A leucine between a proline and a tyrosine marks this site, in a loop of the molybdopterin synthase sulfur carrier subunit from Enterococcus. The binder is a nanobody, numbered sequentially along its chain. All structures and binding outcomes here are computed predictions, with no measurements behind them.

Target: MKVTVKLFGPLREQITDEAVCILTEKVDRKIILQAMQKAYPLYTKEIASCSTAVDQCFVDEIPVVITAASEIALIPPVSGG

Starting binder: QVQLQESGGGLVQAGDSLRLSCTTSGSTSSILAMGWFRQAPGEEREFGASISSSGSTSYADSVKGRFTISRDNAKNTVYLQMNSLKAEDTAVYYCAAFARVGPAPSDLINYWGQGTQVTVSS

A model of the two together, with the target as the first chain:
């Protein structure tokens, strides 16, 4: 299904505020990041470092079910550099 | 539209250097980032290096410290300087560009070159 993914920090500045990608109904962090890397391959490293959230809840290894109305976000790390 | 032309590939010995070039034409002002990917036989295409329109660079861990991406805006050309080449660097190298051609999210487009072969013998 097509979903909107909200971008922050360097990804927002370099790409767009909201991206579109294709995801399955059941997702974890790896699935979300891989879909984003397929859509934006030049940002592969930046995407790989992000956390993922669905409806303001962090998603890591435990999958969640999404709909087209779900709010998905890539959150860049807070990094010392 | 954006067109990409790679050059500079070839056969070299381990430890040698090569410089790849990627010249862009067409709607070059719409380009937000460019970079290099590579694909070894039987493997998926993998990220190598990128450079943004602001000059920010990013590298895959496998090439960091050995490869340098740079840009010459006057020539619409992006370079990949590959030093200390190893046999595992053998691959087809693809130039890519990411461009915004309109205001919608569907107007963010990836363009790919045809690839140039780099072969590193021991």
């Amino acid at each position: 299904m097509k979903v909107t993914v909200k971008l922050f920090g360097p990804l927002r500045e370099q790409i767009t505020d909201e991206a579109v990608c294709i995801l399955t109904e059941k997702v974890d962090r790896k699935i979300i990041l891989q879909a984003m890397q397929k859509a934006y391959p030049l940002y592969t490293k930046e995407i790989a470092s992000c956390s993922t959230a669905v409806d303001q809840c962090f998603v890591d290894e435990i999958p969640v079910v999404i709909t087209a109305a779900s709010e998905i976000a890539l959150i860049p790390p807070v990094s010392g550099g | 539209q954006v067109q990409l032309q790679e050059s500079g590939g070839g056969l070299v010995q381990a430890g040698d250097s090569l410089r790849l070039s990627c010249t862009t034409s067409g709607s070059t002002s719409s380009i937000l980032a460019m970079g290099w990917f590579r694909q070894a036989p039987g493997e998926e295409r993998e990220f190598g290096a990128s450079i943004s329109s602001s000059g920010s660079t990013s590298y895959a861990d496998s090439v960091k410290g050995r490869f340098t991406i740079s840009r010459d805006n006057a020539k619409n050309t992006v370079y990949l300087q590959m030093n200390s080449l190893k046999a595992e660097d053998t691959a087809v190298y693809y130039c890519a560009a990411f461009a915004r051609v309109g205001p919608a999210p569907s107007d963010l487009i990836n363009y790919w070159g045809q690839g140039t072969q780099v072969t590193v013998s021991s």

The leucine is the target's Leu42. At the start, the binder's framework Phe37 lies against it and Pro41, while Trp112 also covers Pro41. The binder's Phe47 rests on target Thr44 and Lys45, and its Asp61 forms a salt bridge with that lysine. Every swap is in the binder, and the residues it is said to touch belong to the target.

The first step is p.Tyr59Val/p.Ala97Gln. Tyr59 in CDR2 grazes Lys45, and Ala97 in CDR3 grazes Leu42. Modeled together, the swaps appear to impair binding severely. No reliable pose emerges. A longer, polar glutamine may fit poorly near Leu42, but the two effects cannot be separated.

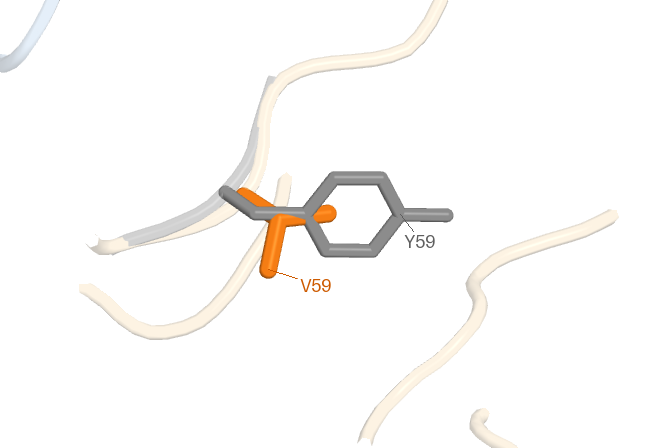
The p.Tyr59Val swap laid onto the earlier pose, with the old side chain gray, the new one orange, and no target residue (blue in these close-ups) near enough to draw. Only one of the repeated predictions is pictured each time, with dashes for its possible hydrogen bonds; some don't hold up in repeat predictions, and the text doesn't count them.

Next comes p.Ser56Arg, at a CDR2 serine with no lasting target contact. The thing to know about this swap is that it leaves the predicted interaction about where it was. The arginine only brushes Gln14, and binder Ser50 settles against Leu42. The added charge finds no acidic partner, which may be why it earns nothing. The starting design remains the running best.

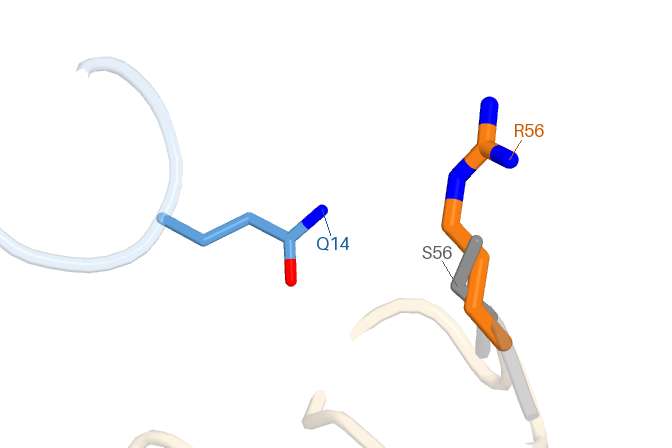
The p.Ser56Arg swap beside target Gln14.

In p.Phe98Tyr/p.Asn110Gln, both swaps fall in CDR3. Phe98 nestles among Ile15, Tyr40 and Tyr43, while Asn110 hydrogen-bonds to the Ala39 backbone and rests on Pro41. This variant is predicted to engage the target far less strongly than the running best does. The model cannot place it with confidence. Both swaps lengthen a side chain that already fits, so either could overfill its space.

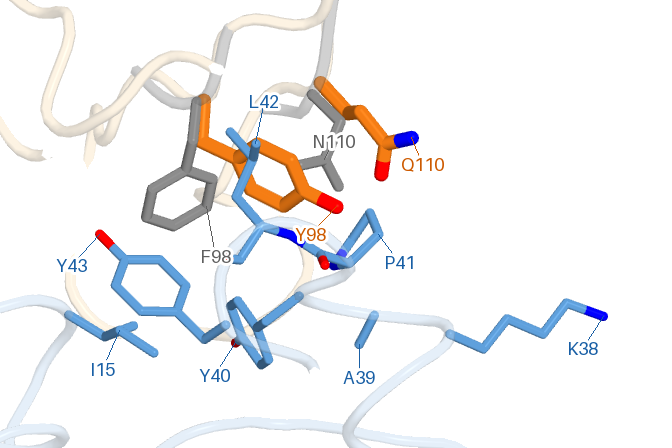
The p.Phe98Tyr/p.Asn110Gln swaps laid onto the earlier pose, with target Ile15 and Lys38 through Tyr43.

The step p.Arg100Gln/p.Pro105Val also alters CDR3, where Arg100 hydrogen-bonds to the Ile15 backbone and Pro105 lies on Val20. The expected effect is that binding gets much weaker. There is no dependable pose to inspect. Losing arginine's reach or proline's rigidity could unsettle the loop, though neither is tested alone.

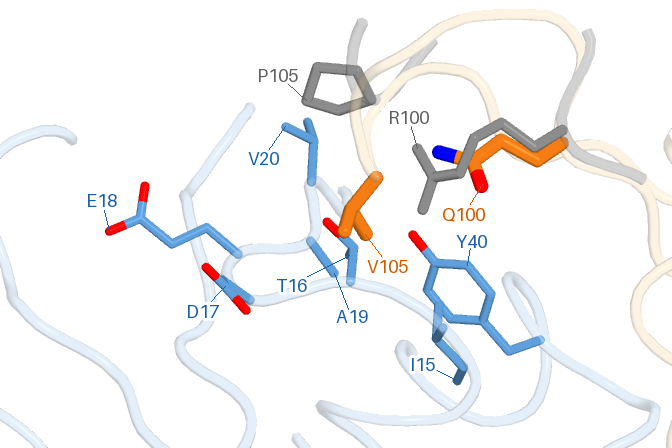
The p.Arg100Gln/p.Pro105Val swaps laid onto the earlier pose, with target Ile15 through Val20 and Tyr40.

With p.Phe98Val/p.Asn110Phe, the swaps again replace the ring among Ile15, Tyr40 and Tyr43 and the amide at Ala39 and Pro41. In the model, they appear to impair binding heavily. No convincing complex forms. Valine may be too short to fill the hydrophobic patch, and a phenylalanine side chain cannot supply asparagine's hydrogen bond.

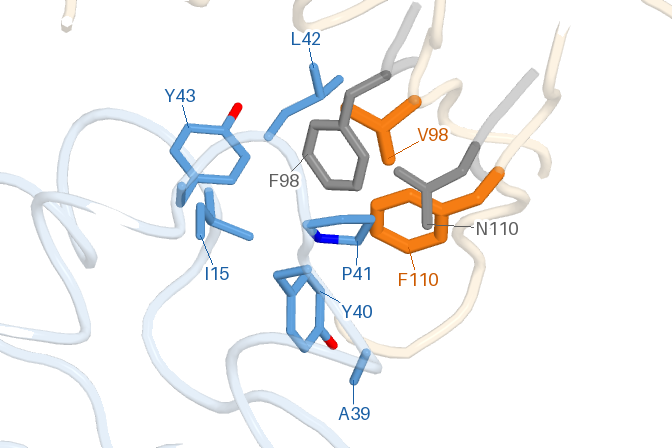
The p.Phe98Val/p.Asn110Phe swaps with target Ile15 and Ala39 through Tyr43.

On its own, p.Phe98Tyr adds just a hydroxyl to the ring that contacts Ile15, Tyr40 and Tyr43. It greatly weakens the predicted interaction, again leaving no trustworthy pose. The patch probably has neither room nor a partner for that hydroxyl. This swap would be enough to account for the earlier result with p.Asn110Gln, so glutamine at 110 remains unjudged.

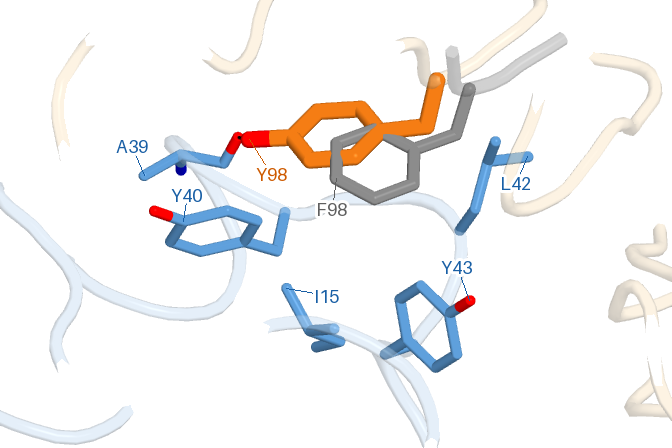
The p.Phe98Tyr swap with target Ile15, Ala39, Tyr40, Leu42 and Tyr43.

The swap p.Gly35Leu adds a side chain in CDR1, where the glycine lightly touches Leu42. The variant is expected to engage the target far less strongly than the running best, still the starting design. Its pose is unresolved. The absence of a side chain at 35 plausibly leaves the space that Leu42 occupies.

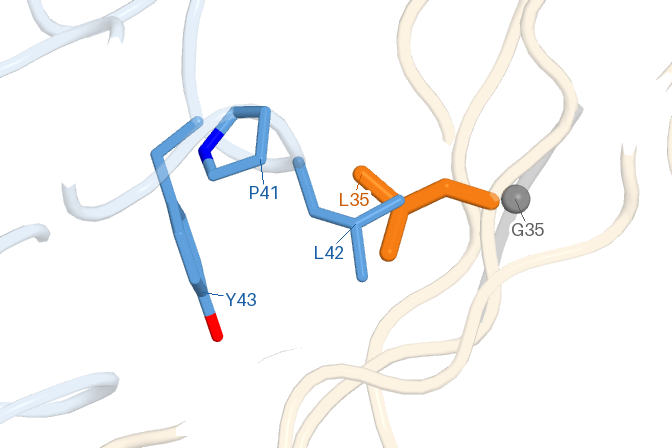
The p.Gly35Leu swap laid onto the earlier pose, with target Pro41, Leu42 and Tyr43.

In p.Ser50Arg/p.Pro105Val, the CDR2 serine being replaced hydrogen-bonds to the Leu42 backbone, and the proline lies on Val20. Binding is predicted to get stronger, and the variant becomes the running best. Arg50 keeps the backbone bond, lies along Leu42 and Tyr43, and forms a salt bridge with Glu46. Val105 still covers Val20. Binder Ser58 gains a hydrogen bond to Glu46, the Tyr59 backbone gains one to Lys45, and Phe47 shifts from Lys45 to Leu42. Arginine's long stem and charged tip suit a hydrophobic surface edged by an acid, although the gain belongs to the pair of swaps.

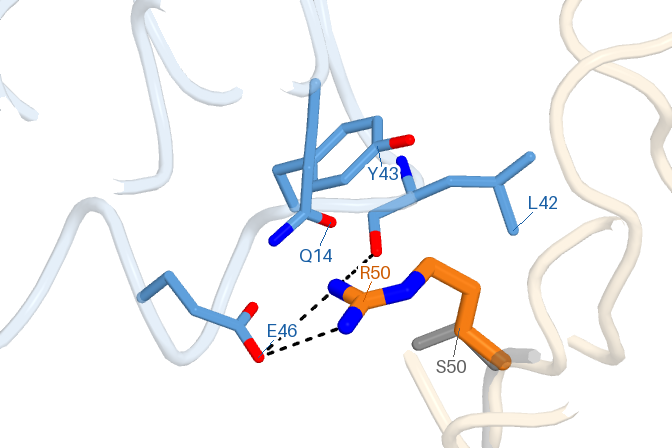
The p.Ser50Arg swap with target Gln14, Leu42, Tyr43 and Glu46.

The next step, p.Ser106Gly, removes a CDR3 side chain that has no persistent target contact. Modeled on the new running best, it appears to impair binding. Gly106 skims Val20, and Arg100 loses its bond to the Ile15 backbone. Glycine may loosen the loop in this setting, but the contacts do not establish a cause.

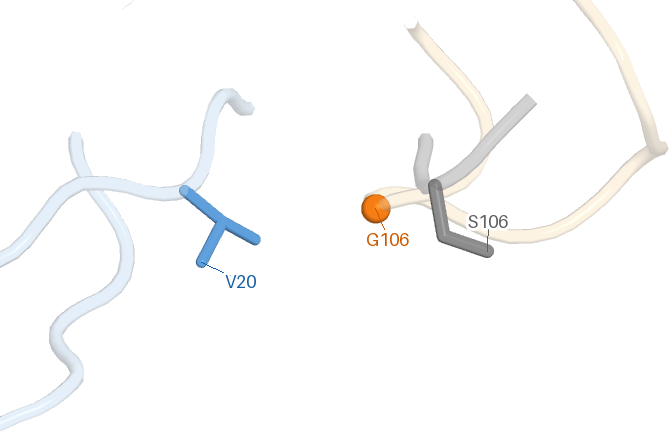
The p.Ser106Gly swap beside target Val20.

The step p.Ala33Val/p.Gly35Asn/p.Tyr59His/p.Phe98Gln spans all the CDRs. Ala33 grazes Leu42 and Tyr43, Gly35 grazes Leu42, the Tyr59 backbone bonds to Lys45, and Phe98 sits among Ile15, Tyr40 and Tyr43. Together the swaps sharply weaken the predicted interaction. The binder adopts a different pose, with Gln98 faintly touching Cys57 and Phe58 and the other new residues making no stable contact. Crowding near Leu42 and polarity in the hydrophobic patch are both plausible causes.

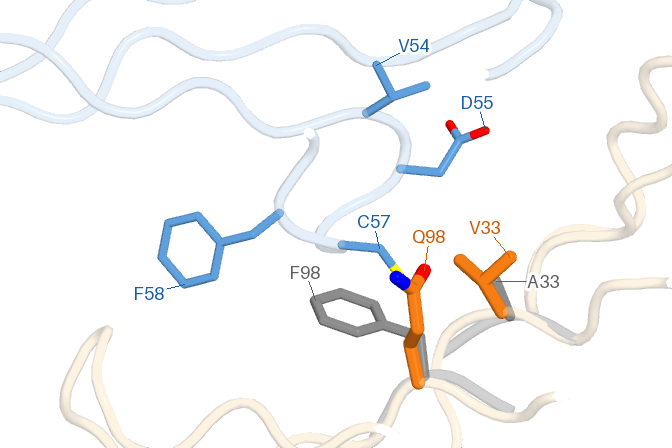
The p.Phe98Gln and p.Ala33Val swaps, with the old binder laid onto the new pose, near target Val54, Asp55, Cys57 and Phe58.

Now p.Tyr59Val is tried alone, at the residue whose backbone bonds to Lys45. The variant is predicted to engage the target about as strongly as the running best does, and it is not kept. Valine retains the bond, which needs no particular side chain, while Arg100 loses its bond to Ile15. This casts suspicion on p.Ala97Gln in the first step, though the background differs.

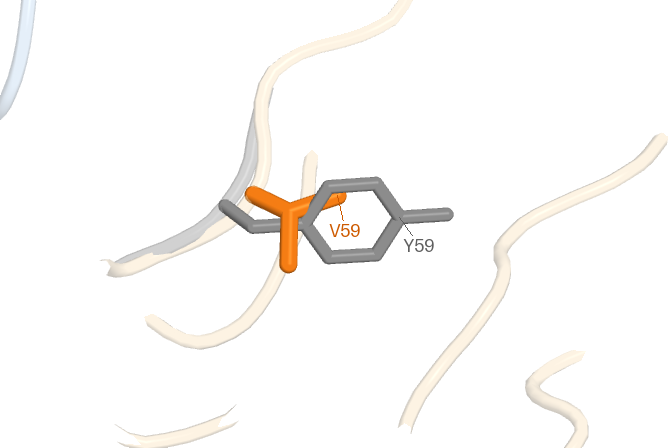
The p.Tyr59Val swap, with no target residue near enough to draw.

The swap p.Ser54Asn changes a CDR2 residue with no regular target contact. The computed effect is that binding gets stronger, making this the running best. Asn54 does not settle on the target either, but nearby Ser52 gains a hydrogen bond to Gln14. The benefit may be indirect, with asparagine favoring a turn that positions its neighbor.

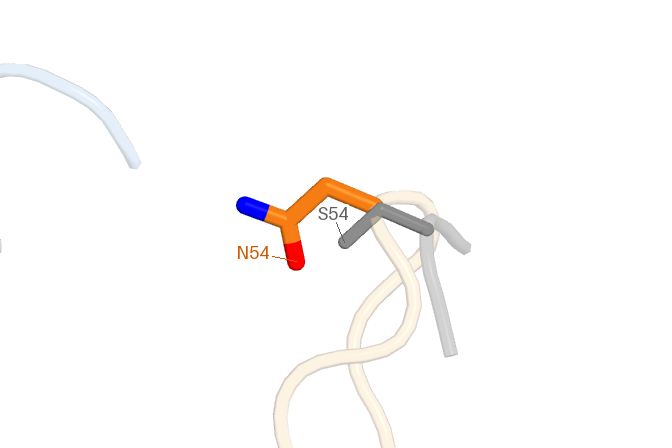
The p.Ser54Asn swap, with no target residue close enough to show.

In p.Leu32Arg/p.Ala33Gly/p.Arg50Lys/p.Arg100Lys, Leu32 starts out brushing Gln14, and Ala33 brushing Leu42 and Tyr43. Arg50 holds Leu42, Tyr43 and Glu46, and Arg100 bonds to the Ile15 backbone. The modeled combination appears to impair binding. Lys50 preserves the packing and salt bridge but drops the Leu42 backbone bond, and Lys100 merely grazes Ile15. Arg32 and Gly33 make only glancing contacts. Binder Tyr59 loses its bond to Lys45, and Phe47 slides from Leu42 back to Lys45. Lysine may lack the hydrogen-bonding geometry that arginine provides, but no single swap can be blamed.

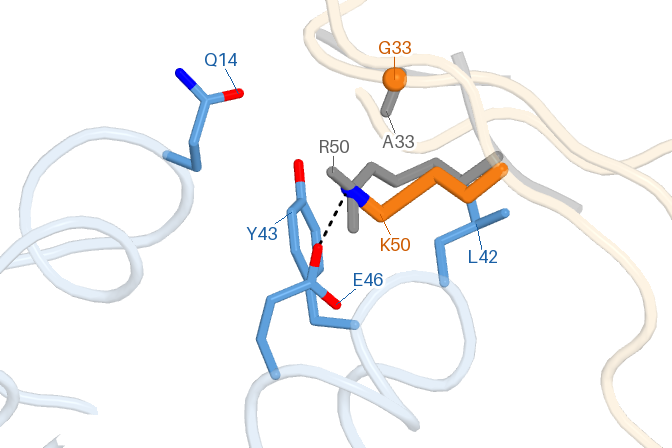
The p.Arg50Lys and p.Ala33Gly swaps with target Gln14, Leu42, Tyr43 and Glu46.

Then comes p.Met34Thr, at a CDR1 residue in slight contact with Leu42. It leaves the predicted interaction essentially alone, and the running best is unchanged. Threonine touches Leu42 just as lightly, suggesting that this side chain contributes little to the interface.

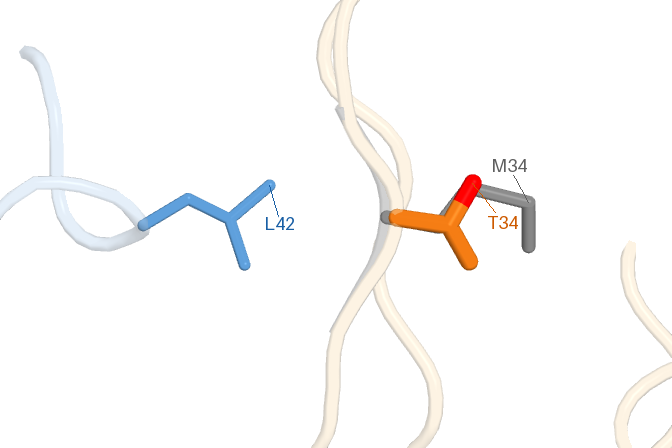
The p.Met34Thr swap beside target Leu42.

The step p.Met34Thr/p.Ser53Trp/p.Phe98Leu/p.Ser106Gly combines the residue grazing Leu42, two serines without lasting contacts, and the ring among Ile15, Tyr40 and Tyr43. This variant is predicted to engage the target more strongly than the running best does, and replaces it. Trp53 in CDR2 lies against Gln14 and hydrogen-bonds to its backbone, while Arg50 and Ser52 add contacts with the same glutamine. Leu98 keeps Ile15 and Tyr40, and Ala33 now rests on Tyr43. Thr34 and Gly106 touch the target only lightly. Arg100 loses its bond to Ile15, and Val105 loses contact with Ala19. The closer fit around Gln14 is a plausible source of the gain, since p.Met34Thr alone looked neutral and p.Ser106Gly unfavorable, but neither Trp53 nor Leu98 is isolated.

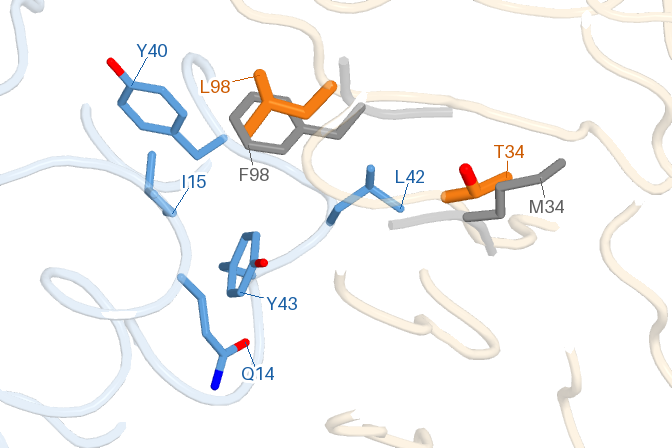
The p.Phe98Leu and p.Met34Thr swaps with target Gln14, Ile15, Tyr40, Leu42 and Tyr43.

In p.Ala33Lys/p.Ser56Val, the alanine rests on Tyr43 and the serine by now hydrogen-bonds to Gln14. The predicted effect is that binding gets far weaker. No credible pose is found. Lysine may crowd a tight space near Arg50, and valine lacks serine's hydroxyl, so either could contribute.

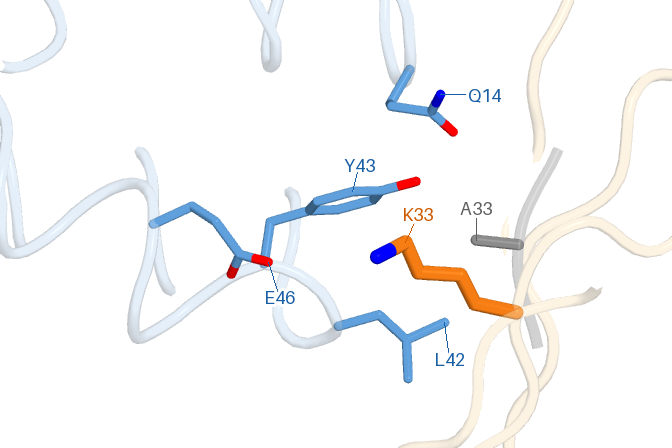
The p.Ala33Lys swap with target Gln14, Leu42, Tyr43 and Glu46.

The best design overall carries p.Met34Thr/p.Ser50Arg/p.Ser53Trp/p.Ser54Asn/p.Phe98Leu/p.Pro105Val/p.Ser106Gly. Its interface is modeled with confidence, and its predicted binding is far better than that of the starting design.

Final binder: QVQLQESGGGLVQAGDSLRLSCTTSGSTSSILATGWFRQAPGEEREFGARISWNGSTSYADSVKGRFTISRDNAKNTVYLQMNSLKAEDTAVYYCAALARVGPAVGDLINYWGQGTQVTVSS

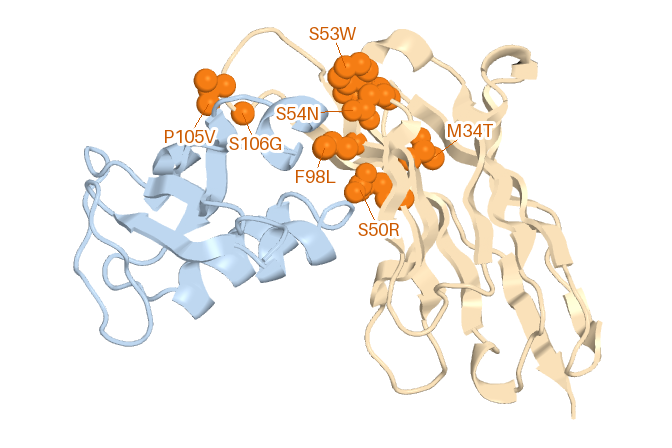
The whole final complex, with the target pale blue, the binder pale orange, and side chains that differ from the start as orange spheres.

The predictions favor a binder that surrounds the target's Pro41, Leu42 and Tyr43 with aromatic framework residues (Phe37, Phe47 and Trp112) while staying small at 33 and 35. At binder position 50 they favor arginine, which links the Leu42 backbone, Glu46 and Gln14. Target Gln14 also takes hydrogen bonds from Ser52, Trp53 and Ser56, perhaps helped indirectly by Asn54. Target Lys45 pairs with Asp61 and the backbone at 59, although binder Lys64 leaves a like charge nearby.

In CDR3, the predictions favor a nonpolar residue of phenylalanine or leucine size at 98, against target Ile15 and Tyr40. The best design also keeps Asn110 on the Ala39 backbone, Arg100 bonded to Thr16, Leu108 on Thr16 and Tyr40, and Val105 on Glu18 and Val20. The clearest things to avoid are tyrosine at 98 and bulk at 35. Evidence against enlarging 33 or 97, or replacing Arg50, Arg100 or Asn110, comes only from combined swaps, and glycine at 106 is favored only in company with other changes.